# Substitutions in a minibinder against a Wolbachia leucine-rich repeat protein

An aspartate set in a run of leucines marked the binding site on the target, a leucine-rich repeat domain-containing protein from Wolbachia. It lay on a strand, with a loop and a helix nearby. Every structure described here was a computed model of the complex, and every binding outcome was a prediction from such models rather than a measurement.

Target sequence: MNFSEYVKENKLFLTNVRVDINQLISFLQENKNITELSLENCHIGDEGAKALADGNLTNLTLLDLNSNHIG

Starting minibinder, 81 residues: SKLKLVMKNFEDYPEIMAVLSGLPKKVKKELDKAYEKHKKLAEKAKSKKERKKVKKEFEKEWKKIMEKHGLGNIQLEFKDN

Computed backbone of the complex, before any changes:
């Protein structure tokens, strides 16, 4: 998946796409200018949210996880 | 540094808490109690306006709990709509 196509300035917006959480974490680690992340209906689940937190929250100032139906 | 966590509805709360899995158990317990209270109030609300008021009340209580425990740099906000 090419995450850069979903980037606008410091914001990464993913909507209705299946996201490999490990690839996303790697992308965020390599693109530290990205400070705002929105994941809408991306099927990441509780475990995906945990993995994201473990991987790269230090650069994010906003995280939107709506419509992923965790729990 | 400051982090804003955004949710649309109370059903998004588990996603928020999974992101905050490192919180002390005491803090998590206080937040969960506030969540359950406001979730029930929102379920009983009879209008969109009343539900929005409940959401704002939850945001305020969440903030007070986090600030009480020195975690005021992490904020919670409901998405409008």
């Amino acid at each position: 998946m090419n995450f850069s196509e979903y980037v606008k300035e410091n914001k990464l917006f993913l909507t209705n796409v299946r996201v490999d959480i490990n690839q996303l974490i790697s992308f965020l680690q390599e693109n530290k200018n990205i400070t705002e992340l929105s994941l809408e209906n991306c099927h990441i689940g509780d475990e995906g949210a945990k993995a994201l937190a473990d991987g790269n929250l230090t650069n994010l100032t906003l995280l939107d996880l709506n419509s992923n139906h965790i729990g | 540094s400051k982090l804003k966590l955004v949710m649309k509805n109370f059903e998004d709360y588990p996603e928020i808490m999974a992101v905050l899995s490192g919180l002390p158990k005491k803090v998590k317990k206080e937040l969960d109690k506030a969540y359950e209270k406001h979730k029930k109030l929102a379920e009983k609300a009879k209008s969109k306006k009343e539900r929005k008021k409940v959401k704002k009340e939850f945001e305020k209580e969440w903030k007070k709990i986090m600030e009480k425990h020195g975690l005021g740099n992490i904020q919670l906000e409901f998405k409008d709509n």

In the starting model, the binder's first strand paired with the target backbone at Thr61 and Leu63, and its first helix lay across the neighboring target helix and loop. Each mutant was made from the running best and compared with it.

(1) Val6Thr altered a residue of the binder's first strand that packed against target Leu62 and Asp64 and paired with the Leu63 backbone. The substitution was a predicted loss for binding and was not kept. Threonine preserved the pairing and hydrogen-bonded to Asp64 but left Leu62, while binder Asp12 and Ala18 lost their packing on target Asn66 and Asp46. The new polar bond apparently did not repay the lost packing.

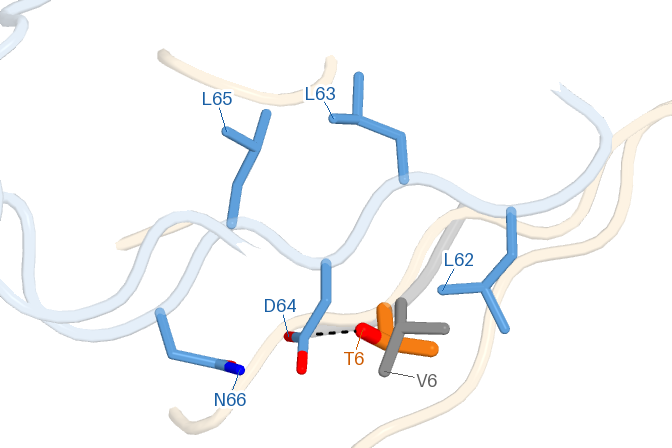
Val6Thr, with the old side chain in gray, the new one in orange and target Leu62 through Asn66 in blue. These views use one predicted model apiece and draw its polar contacts as dashes; the description keeps to bonds found in a majority of the models.

(2) Ala18Lys put a long, positive side chain on the binder's first helix, where alanine had rested against target Asp46. The prediction went against it, and alanine stayed. Lysine could not be placed reliably, so repulsion from nearby target Lys50 was only a possible explanation.

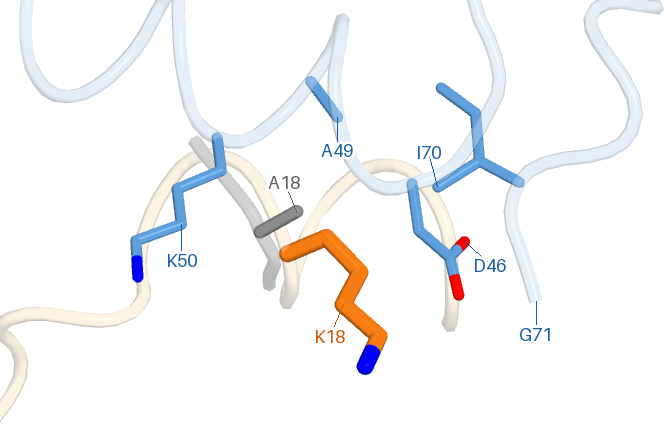
Ala18Lys beside target Asp46, Ala49 and Lys50.

(3) Leu5Glu replaced a first-strand leucine that packed against target Leu63. It was flagged as probably far looser than the running best and was discarded. No dependable bound arrangement emerged, but a carboxylate would likely be costly to strip of water against a leucine.

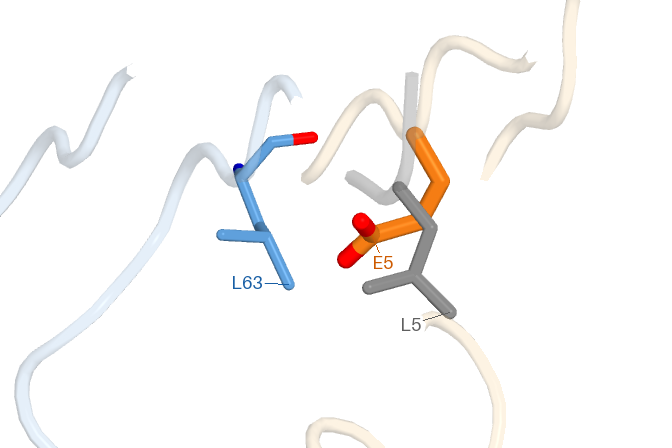
Leu5Glu beside target Leu63.

(4) Leu5Ile exchanged the same partner of target Leu63 for its isomer. This mutant was predicted to bind more loosely, and leucine was retained. Its placement was uncertain, so the contacts offered no explanation for the cost of so conservative a change in this background.

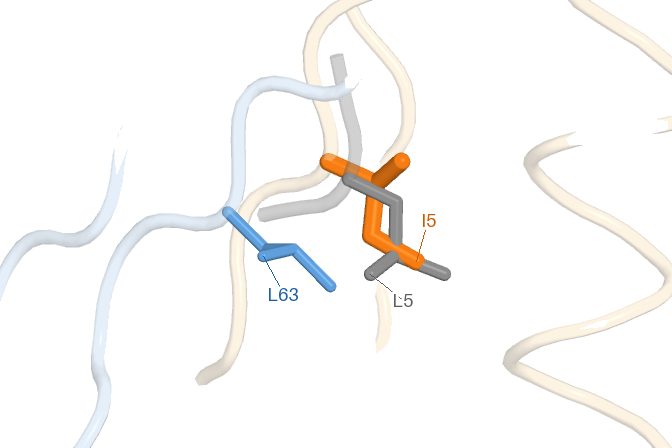
Leu5Ile beside target Leu63.

(5) Leu5Ala+Glu15Lys changed that leucine together with a first-helix glutamate that lay against target Leu65 and Asn68. Introduced into this binder, the pair was a large predicted setback and was dropped. The modeled complex was unreliable. Reduced nonpolar contact with target Leu63 and the charge reversal could each have contributed.

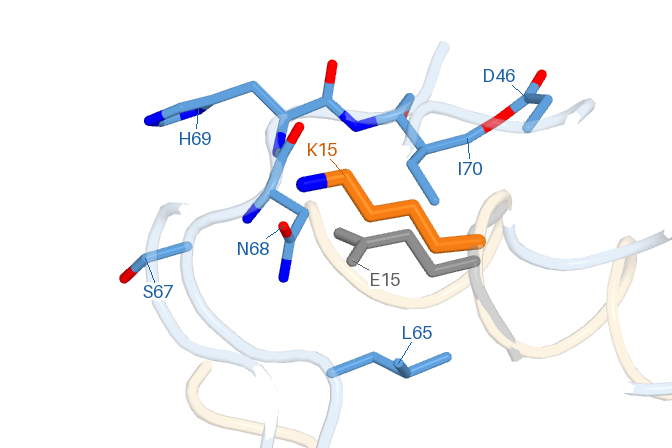
Glu15Lys, overlaid on the earlier design's pose, near target Asp46, Leu65, Asn68 and His69.

(6) Lys8Ile altered a binder loop residue that leaned on target Asn66. The result was a computed loss for binding, and lysine stayed. No trustworthy contacts were obtained, although a branched, nonpolar side chain may have been a poor neighbor for the asparagine amide.

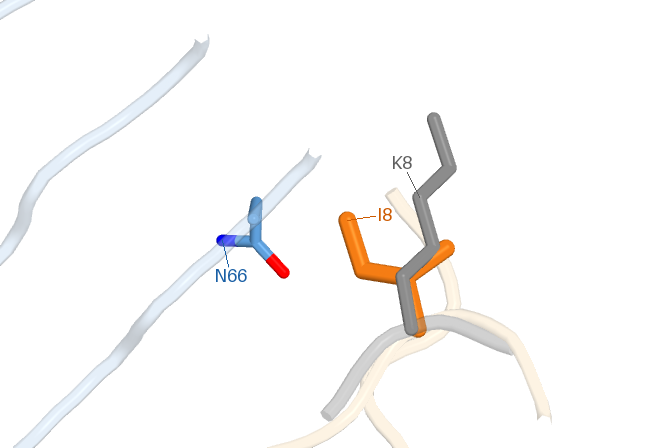
Lys8Ile beside target Asn66.

(7) Leu3Glu+Lys8Pro changed the same lysine and a first-strand leucine that packed against target Leu60, Thr61 and Leu62. The pair lost heavily in predicted binding and was discarded. The binder found no well-defined position. A charge among the target leucines or a proline-constrained loop could have been responsible, but the effects were not separated.

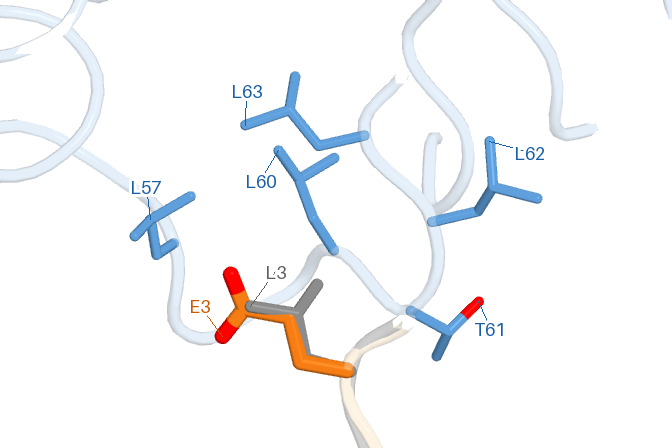
Leu3Glu, overlaid on the earlier design's pose, near target Leu60, Thr61 and Leu62.

(8) Lys4Tyr changed a first-strand residue whose backbone hydrogen-bonded to those of target Thr61 and Leu63. It was predicted to be looser than the running best and was not kept. The new geometry was uncertain, and the original backbone contacts did not explain why the side chain mattered.

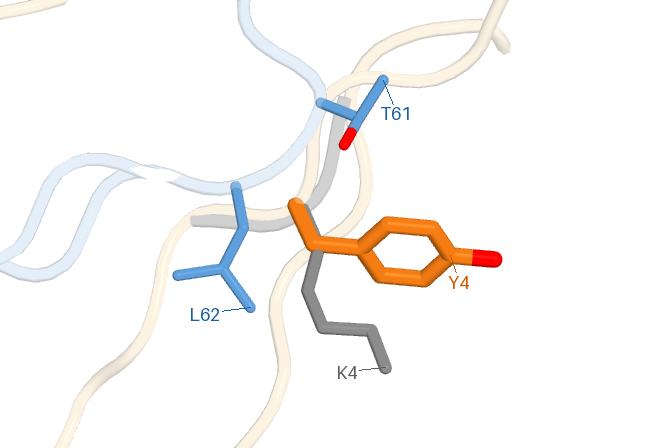
Lys4Tyr beside target Thr61 and Leu62.

(9) Glu15Gln neutralized the first-helix residue that touched target Leu65 and Asn68. The mutant was modeled as binding more loosely and was set aside. Glutamine kept Asn68 but lost Leu65, and binder Asp12 no longer packed on target Asn66. Reduced packing along this target loop was a plausible cause.

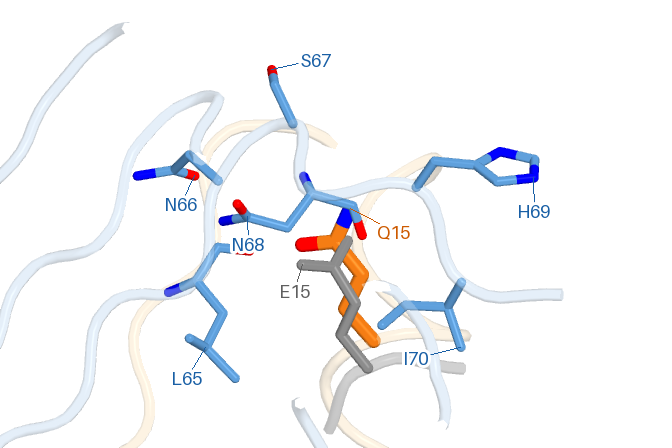
Glu15Gln beside target Leu65 through Ile70.

(10) Lys79Glu reversed the charge of a binder loop residue that formed a salt bridge with target Asp64. In this binder it was a predicted setback, and the starting design remained the running best. Glutamate hydrogen-bonded to target Asn66 but sat close to Asp64, probably turning an attraction into a repulsion.

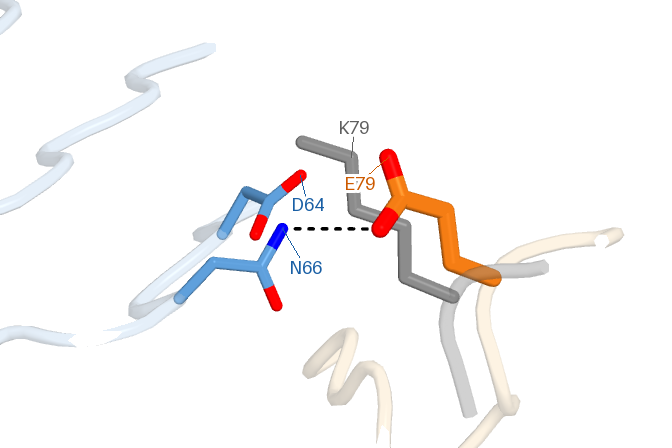
Lys79Glu beside target Asp64 and Asn66.

(11) Pro14Arg+Lys52Asn changed a first-helix proline that grazed target Asp46 and a third-helix lysine with no persistent target contact. The pair was a predicted gain for binding and became the running best. Binder Arg14 packed against Asp46 and formed a salt bridge with it, while Asn52 stayed out of the interface. The bridge offered a plausible explanation, although neither substitution was tested alone.

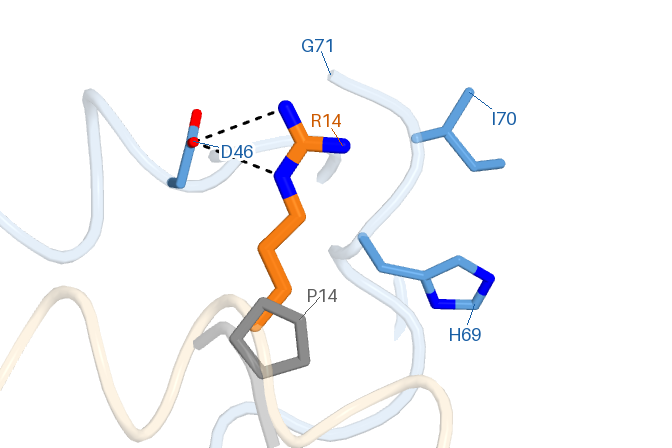
Pro14Arg near target Asp46, His69 and Ile70.

(12) Glu15Leu+Ile16Val altered adjacent first-helix residues. In the running best, binder Glu15 touched target Ala49, Leu65, Asn68 and His69 and hydrogen-bonded to the His69 backbone, whereas binder Ile16 had no stable target contact. The pair came out ahead in predicted binding and was carried forward. Binder Leu15 packed against target Gly45, Leu65 and Asn68, the new valine remained uninvolved, and binder Lys79 lost a salt bridge to target Glu40. Nonpolar packing may have suited this patch, but an internal effect of the valine could not be excluded.

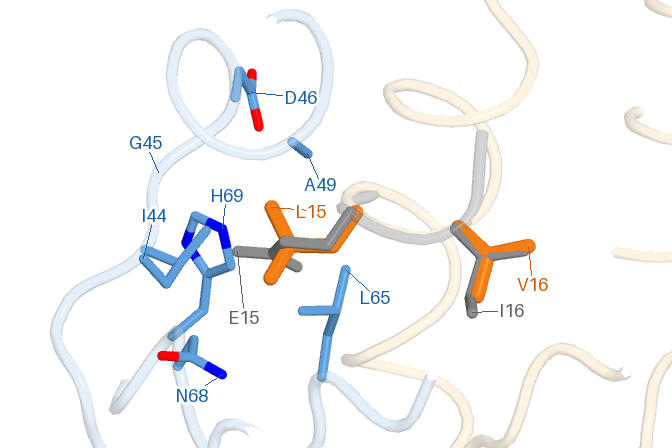
Glu15Leu+Ile16Val near target Gly45, Leu65, Asn68 and His69.

(13) Lys2Gly+Val6Glu changed a loop lysine that brushed target Leu60 and Thr61, and the strand valine that lay on target Leu62 and Asp64. The mutant was flagged as probably looser than the running best and was dropped. Glycine remained marginal. Glutamate kept the valine's contacts and added backbone pairing with target Leu65, but brought a negative charge near Asp64. That repulsion, or added flexibility from glycine, may have outweighed the extra pairing.

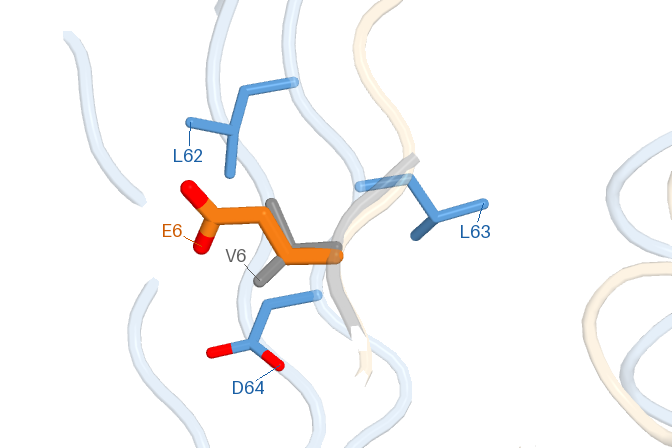
Val6Glu beside target Leu62, Leu63 and Asp64.

(14) Arg14Leu replaced the first-helix arginine that packed and formed a salt bridge with target Asp46. Binding was computed to be looser, and arginine was retained. Leucine only grazed target His69, although binder Ala18 gained contact with target Lys50. Losing the interaction with Asp46 was the likely cost.

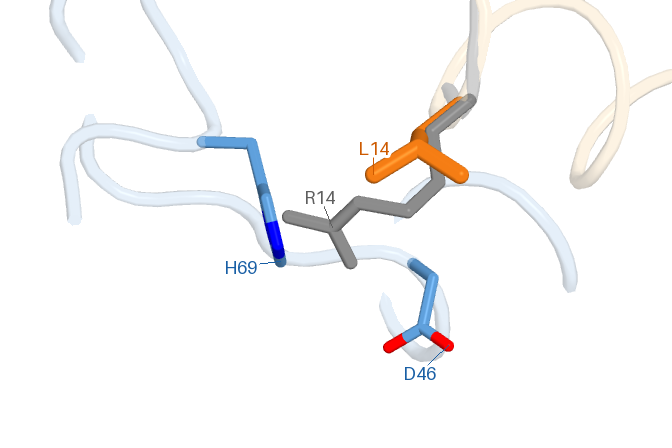
Arg14Leu near target Asp46 and His69.

(15) Lys2Pro altered the binder loop residue that lightly touched target Leu60 and Thr61. Introduced into this binder, it was a predicted improvement and was kept. Proline touched the same residues just as lightly, so the contacts did not explain the gain. It may have stiffened the approach to the binder's first strand.

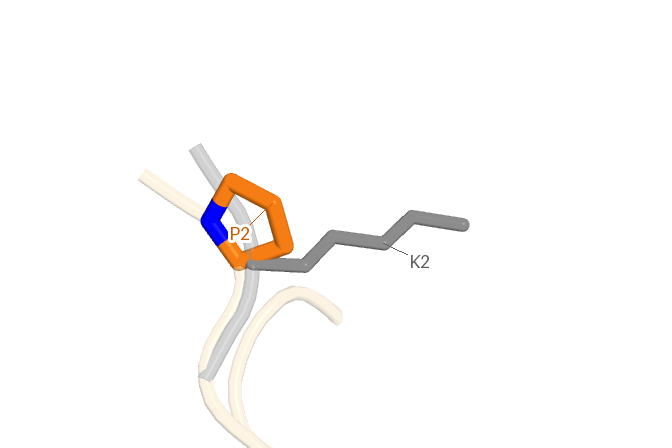
Lys2Pro, with no target residue close enough to be drawn.

(16) Ala18Leu enlarged the first-helix residue that rested on target Asp46. It was a computed gain for binding and joined the running best. Leucine kept that contact and also reached target Ala49. Taken with the earlier lysine mutant, this suggested that the target helix accommodated added bulk best when it was nonpolar.

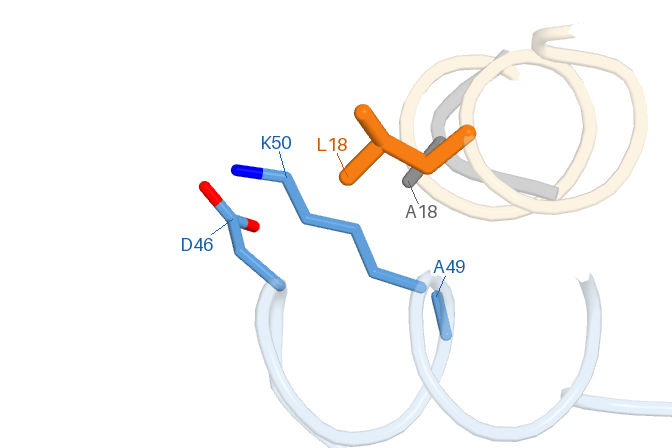
Ala18Leu beside target Asp46, Ala49 and Lys50.

(17) Arg14Tyr put an aromatic residue in place of the salt-bridge partner of target Asp46. The prediction was neutral for binding, and arginine stayed. Tyrosine packed against Asp46 and hydrogen-bonded to it. Since leucine had fared worse here, the position appeared to need a polar partner for the aspartate, though not necessarily a charged one.

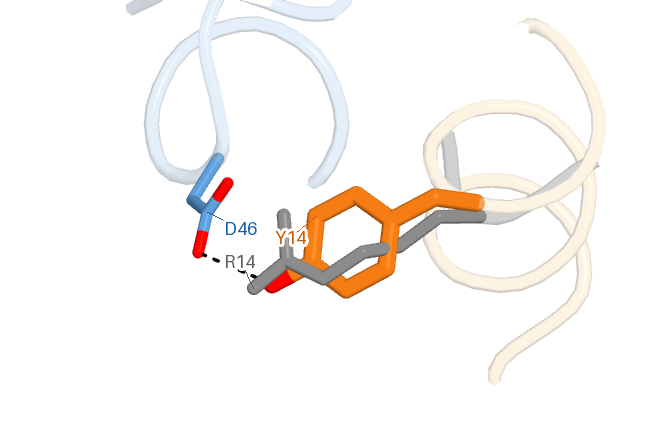
Arg14Tyr beside target Asp46.

(18) Leu5Ile was tried again in the updated binder, where the leucine still packed against target Leu63. Its predicted binding was about the same as that of the running best, and it was not adopted. Isoleucine preserved the Leu63 contact. The contrast with mutant 4 suggested that the intervening substitutions had made the interface more tolerant of this change in shape.

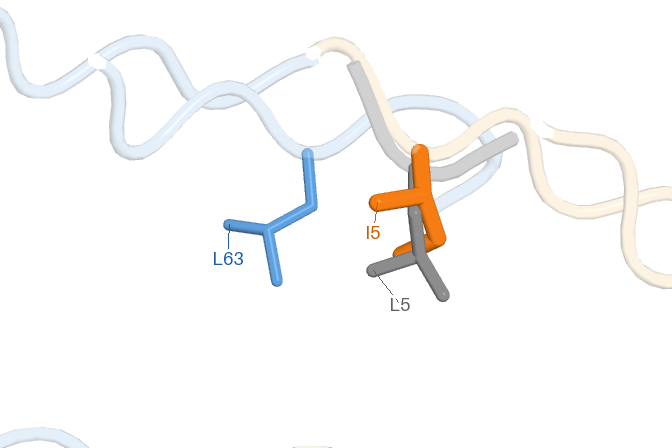
Leu5Ile beside target Leu63.

(19) Asp12Leu replaced a first-helix aspartate that packed against target Asn66 and hydrogen-bonded to the backbone of target Ser67. In this binder it was a large predicted setback and was discarded. Leucine touched target Asn66 and Ile70 but lacked the hydrogen bond, and binder Leu15 lost contact with target Asn68. The aspartate probably held the binder helix against this loop in a way that nonpolar packing could not.

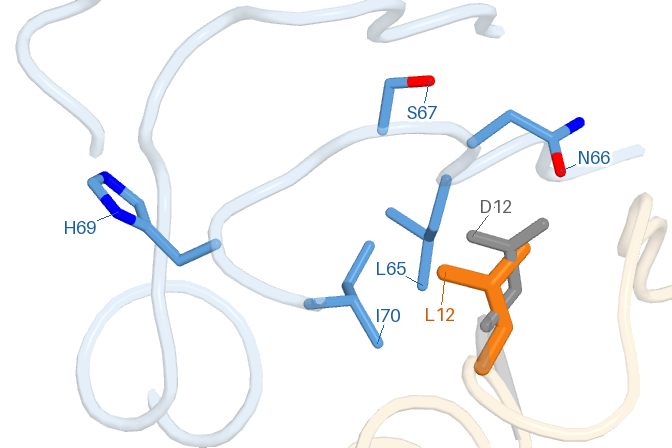
Asp12Leu near target Asn66, Ser67 and Ile70.

The best design overall was mutant 16, which carried Lys2Pro+Pro14Arg+Glu15Leu+Ile16Val+Ala18Leu+Lys52Asn. It was predicted to bind far better than the starting design, and its interface was modeled with confidence.

Final sequence: SPLKLVMKNFEDYRLVMLVLSGLPKKVKKELDKAYEKHKKLAEKAKSKKERNKVKKEFEKEWKKIMEKHGLGNIQLEFKDN

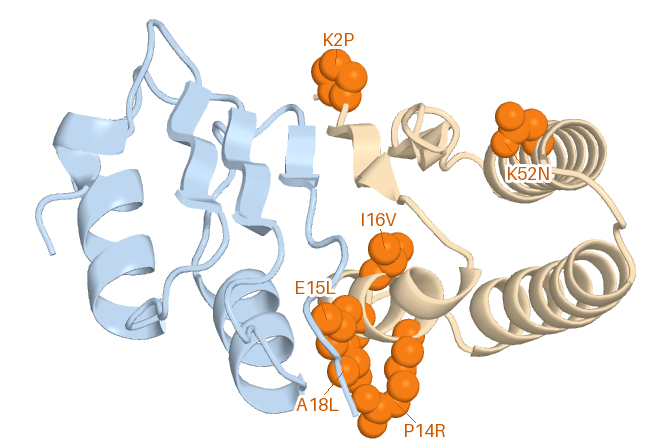
The final complex, with the target in pale blue, the binder in pale orange and the side chains that differ from the start as orange spheres.

The predictions favored a binder strand paired with the backbone of target Thr61 and Leu63 through Lys4 and Val6, with nonpolar binder Leu3, Leu5 and Val6 covering target Leu62 and Leu63. In the binder's loops, they favored proline at position 2, Lys8 against target Asn66 and a positive Lys79 opposite target Asp64. On the binder's first helix, they favored a hydrogen-bond acceptor at position 12 for the target Ser67 backbone, and a donor such as arginine or tyrosine at position 14 for target Asp46. Nonpolar binder residues completed that face, with Leu15 on target Asn68, Leu18 on target Asp46 and Ala49, and the unvaried Val19 on target Ala49 and Leu63.

The predictions disfavored mutants that placed acidic side chains near target Asp64 or against the target leucines. They also went against threonine at binder position 6, tyrosine at position 4, lysine at position 18, and aliphatic replacements for the polar residues at positions 8, 12 and 14.